Side-chain replacements in an antibody Fv against IF-1

The target is bacterial translation initiation factor IF-1: MANNPLTEANGVVTEALPNTQFRVKLEDGREILAHLGGKMRLYHIKVMPGDNVRLQLSPYDDKGRITFRLK

The starting Fv, with each chain numbered sequentially: VH: QVQLVQSGAEVKKPGSSVKVSCKASGGTDTNYISNWVRQAPGQGLEWMGGIIFSSGILNYAQKFQGRVTITADKSTSTAYMELSSLRSEDTAVYYCARLPRNPRDYGDGIFVWGQGTTVTVSS VL: QSVLTQPPSASGTPGQRVTISCSGSSSNMLDNDINWYQQLPGTAPKLLIYDNNKRASGVPDRFSGSKSGTSASLAISGLQSEDEADYYCAAIDIYVLRVVFGGGIKLTVL

Modelled complex:
Amino acid sequence: MANNPLTEANGVVTEALPNTQFRVKLEDGREILAHLGGKMRLYHIKVMPGDNVRLQLSPYDDKGRITFRLK
Amino acid sequence: QVQLVQSGAEVKKPGSSVKVSCKASGGTDTNYISNWVRQAPGQGLEWMGGIIFSSGILNYAQKFQGRVTITADKSTSTAYMELSSLRSEDTAVYYCARLPRNPRDYGDGIFVWGQGTTVTVSS
Amino acid sequence: QSVLTQPPSASGTPGQRVTISCSGSSSNMLDNDINWYQQLPGTAPKLLIYDNNKRASGVPDRFSGSKSGTSASLAISGLQSEDEADYYCAAIDIYVLRVVFGGGIKLTVL
């Protein structure tokens, strides 16, 4: 029985948008709208275009929650 | 708009299982989370688990992991919750509910609760 | 277990403004918006507030919600006798499909 097969993905930030949102190009080619997760905001971790990020993907739409800034 | 109608009350013996159904009426979008919440007599609300109708993606509360099974039947707009190995402390009202999504919930009036199903576990 | 804390009870008189609180850990409060539910005796819960401060359809303007840091509040102005009920806060995280309820608060209208 599946229990919590929630989708994570890696991508590259392509654009910083108003209201602290970002456009991210995923490894599978999709481009999604994303926001920073709470821990990134708590630790003041910033992202900018070109950064590699890890995200949790929304199960409902093409949106994501950035959880890590990679390397 | 949407109404959730649950199956009737049940009296069960310890060690048995119960399966509660929750049928949506009013033409439903299948891309939502169907949640199960219980409330023991005089107690608060306790989330048991949830399933996304369209995809079957699910999660269970840690407390119920291994005893609860949640399923969805898109063709009948019905969700099911089965709880096994019943004990007296499982006596409660069991609710199905569509809870608002966070943070992207843009509201469409479908976030409602079923009427509740009383399950009594006694020997 | 539950990581959302509510006082067990509150009271007010008709016409008064009362505020009901809910607090939680950083992990529950930073990533999640807070919903509020009203439960009248013998009935299923009813959604009052979602996304911290948005009223559900049909909920009067005298109900309002807010969230600051790790604390959230439901305010009821113009208190009425029919507002006597249990009130629950909840944090819903759709990215991991997890819901946490507060312990509930019994509001008495004197």

Every structure and binding outcome here is a computational prediction, not a measurement.

Problem. Is the heavy-chain D108Y candidate predicted to retain less affinity than the starting design?

Solution. No, it is predicted to hold more. The CDR-H3 aspartate has no stable partner, whereas tyrosine packs against target Y60 and hydrogen-bonds to target D61. A ring carrying a hydrogen-bond donor probably suits this aromatic, acidic loop better than another negative charge. Heavy-chain T69 loses contact with target M1. This candidate becomes the template, the best design so far, on which further replacements are made.

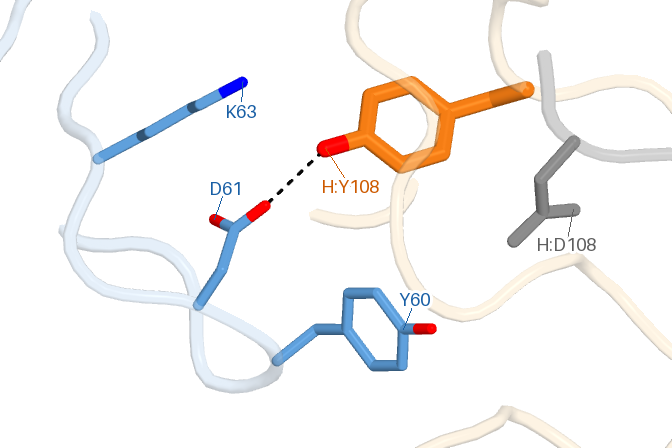
Heavy-chain D108Y beside target Y60, D61 and K63, with the old side chain gray, the new one orange and target residues blue. Throughout, dashed lines are the polar contacts of just the one model drawn; only those that persist from model to model count as bonds in the text.

Problem. Is predicted binding worse or better with light-chain D31T and L97T?

Solution. Far worse. In the template, light-chain D31 in CDR-L1 hydrogen-bonds to the target G38 backbone and lies against target R65, while L97 in CDR-L3 meets target P59. Removing an acid beside arginine may be costly, but the candidate cannot be placed reliably and neither replacement is isolated.

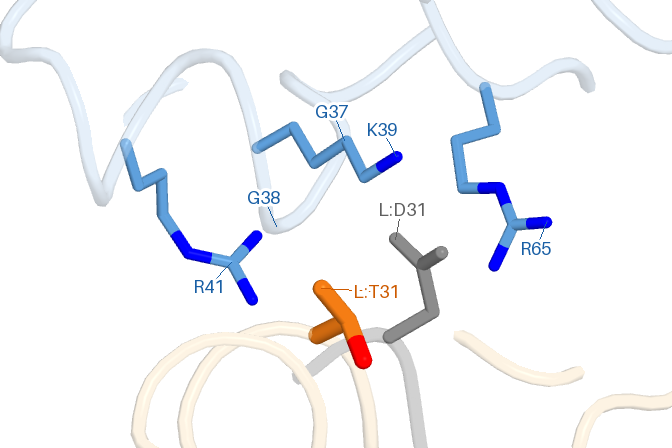
Light-chain D31T with target G38, R41 and R65.

Problem. Would heavy-chain L58Y and light-chain D93Q likely compromise the hold on the target?

Solution. Unlikely; the predicted hold stays about the same. In CDR-H2, tyrosine extends leucine's contact with target N3 to M1 and A2. In CDR-L3, glutamine gives up the salt bridge to target R65, although light-chain D31 gains a backbone hydrogen bond to that arginine. Gains and losses may cancel, and the template stays.

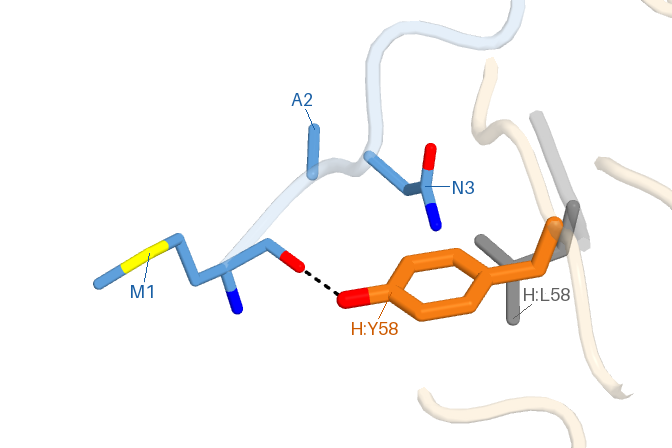
Heavy-chain L58Y with target M1, A2 and N3.

Problem. Is the candidate with light-chain L30S and I94Q a stronger predicted binder than the template?

Solution. No, it is predicted to be much weaker. In the template, light-chain L30 rests on target G38 and forms a backbone hydrogen bond with R41, while light-chain I94 grazes target S58 and P59. Making both side chains polar may remove useful hydrophobic surface, but there is no dependable model of the new contacts.

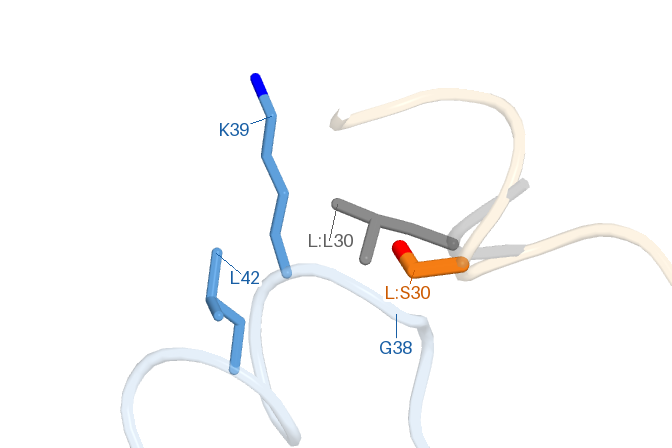
Light-chain L30S, overlaid on the template pose, with target G38, K39 and L42.

Problem. Does the candidate with heavy-chain R101L and light-chain S26G retain less predicted affinity than the template?

Solution. No, it is computed to hold more, and becomes the template. The CDR-H3 arginine only brushes target Y60, whereas leucine packs against both P59 and Y60, plausibly a good nonpolar match for their rings. The new CDR-L1 glycine skims target L42. Heavy-chain N102 and light-chain S27 and L30 gain packing on target Y60, K39 and R41 respectively, while heavy-chain I33 and L58 lose theirs. Either replacement could be responsible.

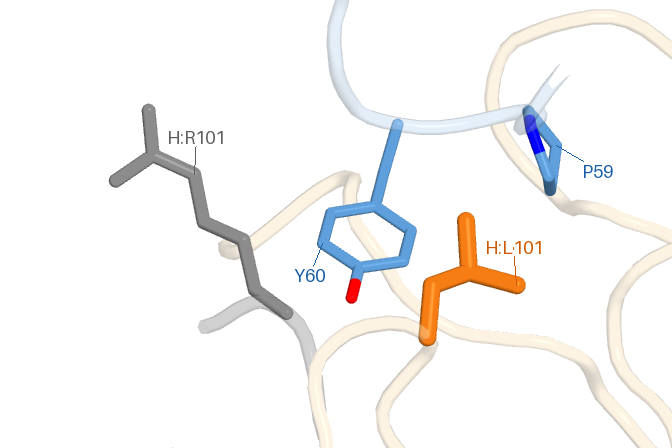
Heavy-chain R101L with target P59 and Y60.

Problem. Is modelled binding worse or better with heavy-chain L101M and light-chain V96K?

Solution. Worse. Methionine keeps leucine's contact with target Y60 but loses P59. The CDR-L3 valine lightly touches target L6, Q56 and R65, and lysine brings a positive charge close to that arginine. Repulsion and lost packing may both contribute, even though heavy-chain Y108 regains contact with target Y60 and D61.

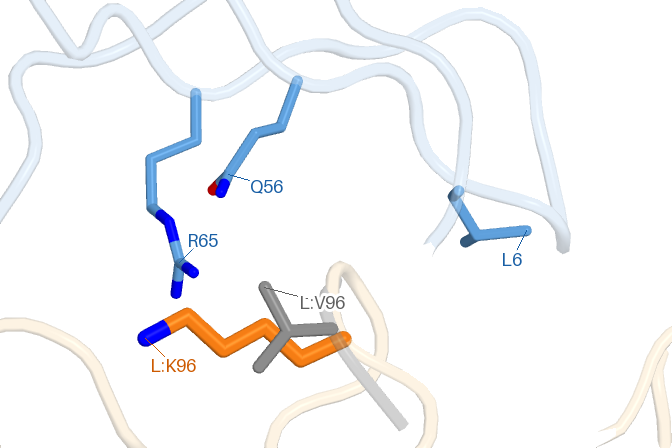
Light-chain V96K with target L6, Q56 and R65.

Problem. Would light-chain Y95F likely compromise the hold on the target?

Solution. Yes, the hold is predicted to loosen. Both versions of this CDR-L3 ring nestle among target H35, Q56, L57, S58, G64 and R65. Only the hydroxyl is removed, and the unchanged contacts do not explain the decline.

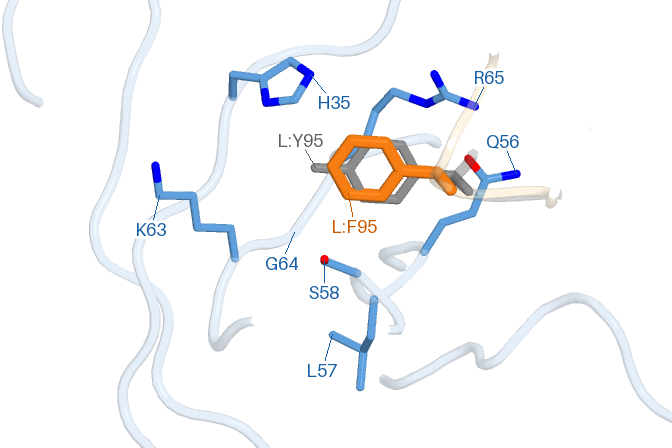
Light-chain Y95F among target H35, Q56, S58, G64 and R65.

Problem. Do heavy-chain L58N and light-chain L30N make a stronger predicted binder than the template?

Solution. No, a weaker one in the prediction. Heavy-chain position 58 remains peripheral, now grazing target P5 as well as N3, and heavy-chain I57 gains packing on P5. The light-chain asparagine adds a hydrogen bond to the target G38 backbone but loses leucine's packing on R41 and L42. The polar bond may not repay that loss.

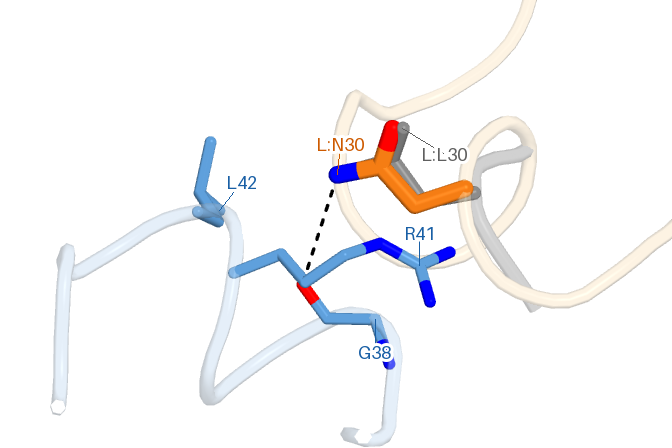
Light-chain L30N with target G38, R41 and L42.

Problem. Is the candidate with heavy-chain L101R and light-chain D31G expected to retain less affinity than the template?

Solution. Yes, far less is expected. It gives up the leucine lying against target P59 and Y60, and the aspartate that hydrogen-bonds to target G38 and forms a salt bridge with R65. Its own pose is too uncertain to read. Another large drop involving light-chain D31 suggests, without proving, that this acid is an anchor.

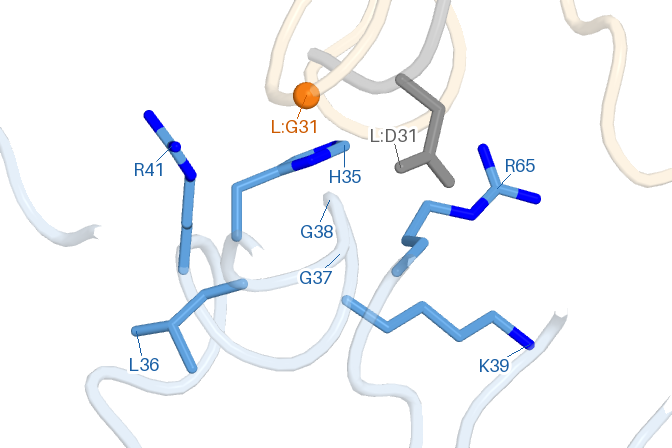
Light-chain D31G with target H35, G38, R41 and R65.

Problem. Is computed binding worse or better with heavy-chain L101R and light-chain L30V?

Solution. Worse. Arginine trades leucine's packing on target P59 and Y60 for a glancing touch on Y60. The shorter valine still meets target G38 and L42 and keeps the backbone hydrogen bond to R41, but no longer packs against that residue. Thinner packing at either site could account for the result.

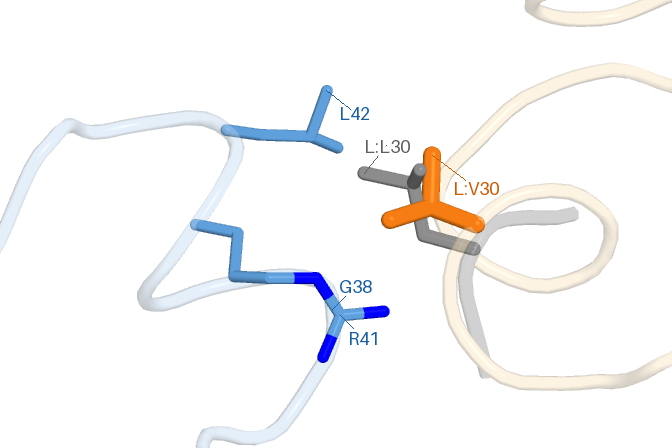
Light-chain L30V with target G38, R41 and L42.

Problem. Would light-chain S27G and L97M likely compromise the hold on the target?

Solution. Yes, the predicted hold weakens. The CDR-L1 serine rests against target K39, whereas glycine only skims G38, K39 and L42. Methionine loses leucine's faint contact with target L6. Light-chain L30 and I94 also lose packing on target R41 and P59 respectively, so the cost may be spread across both loops.

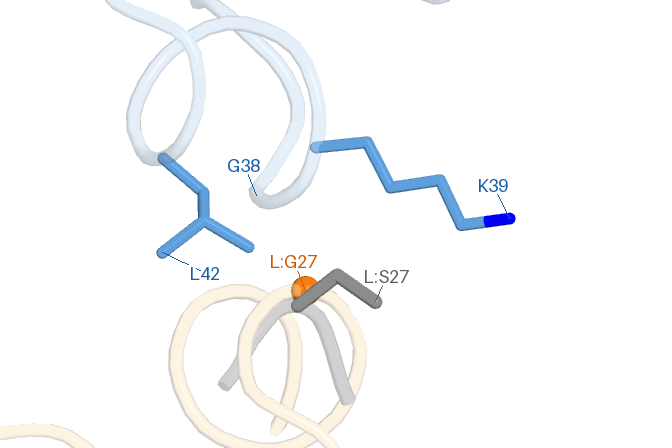
Light-chain S27G with target G38, K39 and L42.

Problem. Is the candidate with heavy-chain P100S and L101R a stronger predicted binder than the template?

Solution. Yes, it is modelled as stronger, and becomes the template. Proline has no lasting target contact, and serine merely brushes target Y60. In place of leucine's packing on target P59 and Y60, arginine now makes a backbone hydrogen bond to Y60 and a salt bridge with D61, despite the nearby positive K63. Heavy-chain N31 and I33 also engage target Y60, while light-chain L30 and D31 lose polar bonds to target R41 and R65. Arginine makes no such bridge when it follows proline, so serine may free CDR-H3 to position it.

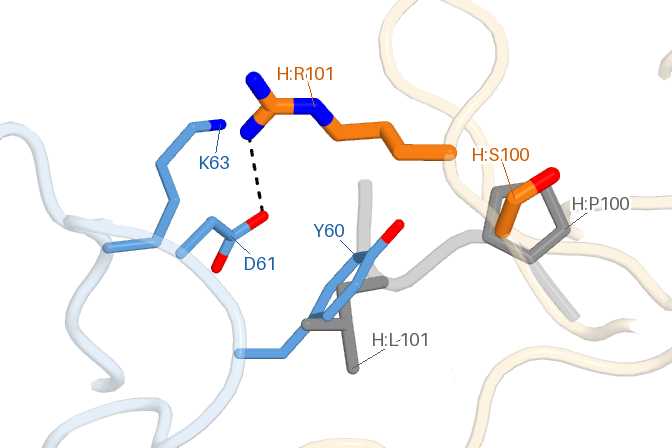
Heavy-chain P100S and L101R with target Y60, D61 and K63.

Problem. Does the heavy-chain I57E candidate retain less predicted affinity than the template?

Solution. Yes, it is predicted to retain less. The CDR-H2 isoleucine lies against target P5 and P59, whereas glutamate only grazes L6 and T7. Heavy-chain N31 and R101 also lose their backbone hydrogen bonds to target Y60. A charged group probably fits poorly against the nonpolar proline rings.

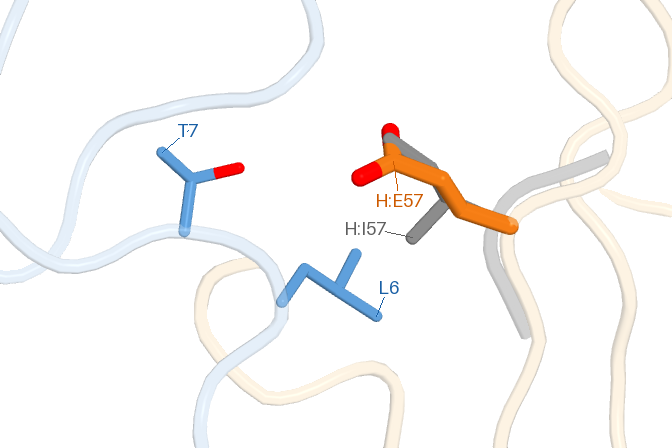
Heavy-chain I57E with target L6 and T7.

Problem. On the present template, is predicted binding worse or better with light-chain Y95F?

Solution. Neither; it is essentially unchanged, and the template keeps tyrosine. Phenylalanine preserves the ring's packing and adds target K63, but loses a hydrogen bond to the target G64 backbone. These changes may offset each other. The same replacement is unfavorable on the earlier template, so its effect appears to depend on context.

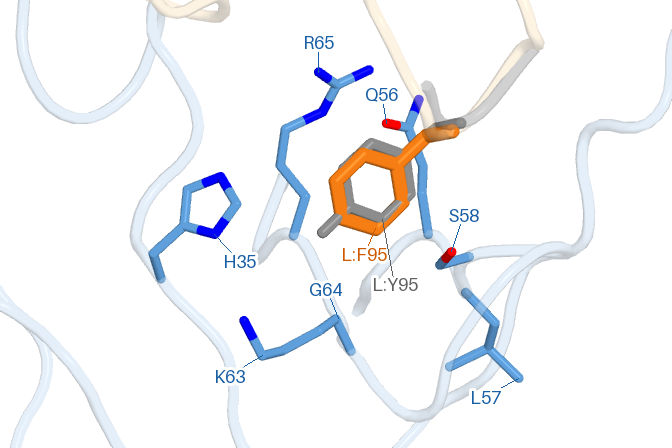
Light-chain Y95F among target H35, Q56, K63, G64 and R65.

Problem. Would heavy-chain N31D and Y108K likely compromise the hold on the target?

Solution. Yes, severely, according to the prediction. In the template, the CDR-H1 asparagine packs against target Y60 with a backbone hydrogen bond, and the tyrosine covers target Y60 and D61, hydrogen-bonding to the latter. Neither charged replacement keeps a stable contact, and heavy-chain R101 loses some of its contacts with the same loop. A positive charge apparently does not guarantee pairing with target D61, though the two effects cannot be separated.

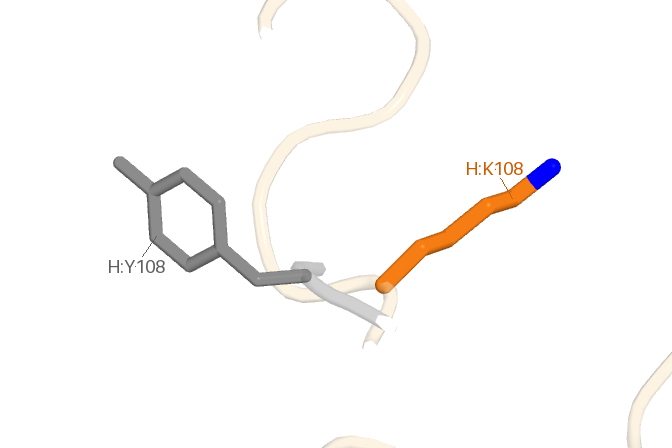
Heavy-chain Y108K, with the template overlaid on the candidate's pose.

The best design overall carries heavy-chain P100S and D108Y and light-chain S26G, with heavy-chain R101 restored, and is predicted to bind far better than the start: VH: QVQLVQSGAEVKKPGSSVKVSCKASGGTDTNYISNWVRQAPGQGLEWMGGIIFSSGILNYAQKFQGRVTITADKSTSTAYMELSSLRSEDTAVYYCARLSRNPRDYGYGIFVWGQGTTVTVSS VL: QSVLTQPPSASGTPGQRVTISCSGSGSNMLDNDINWYQQLPGTAPKLLIYDNNKRASGVPDRFSGSKSGTSASLAISGLQSEDEADYYCAAIDIYVLRVVFGGGIKLTVL

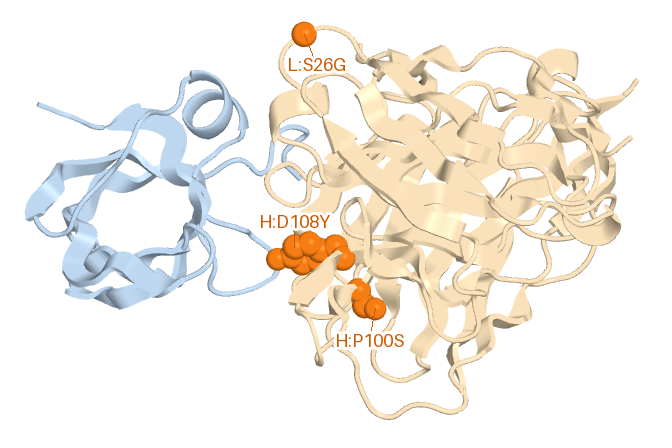
The final complex, with the target pale blue, the binder pale orange and side chains that differ from the start as orange spheres.

The predictions favor a heavy chain that surrounds the target loop from P59 to D61. That means tyrosine at heavy-chain 108, asparagine at 31, and nonpolar side chains at 33, 52 and 57 against the target's Y60 and prolines. Heavy-chain 101 appears to suit leucine after a proline, but the best combination is serine at 100 with an arginine that reaches target D61.

On the light chain, they favor aspartate at 31 beside target G38 and R65, leucine at 30 against target G38 and L42, and an aromatic ring at 95, with tyrosine the safer choice. The salt bridge from light-chain D93 seems dispensable, at least alongside heavy-chain L58Y. They disfavor glutamate at heavy-chain 57 and, on the evidence of paired replacements, lysine at light-chain 96 near target R65, smaller or polar residues at light-chain 30, loss of light-chain D31, and charges at heavy-chain 31 and 108.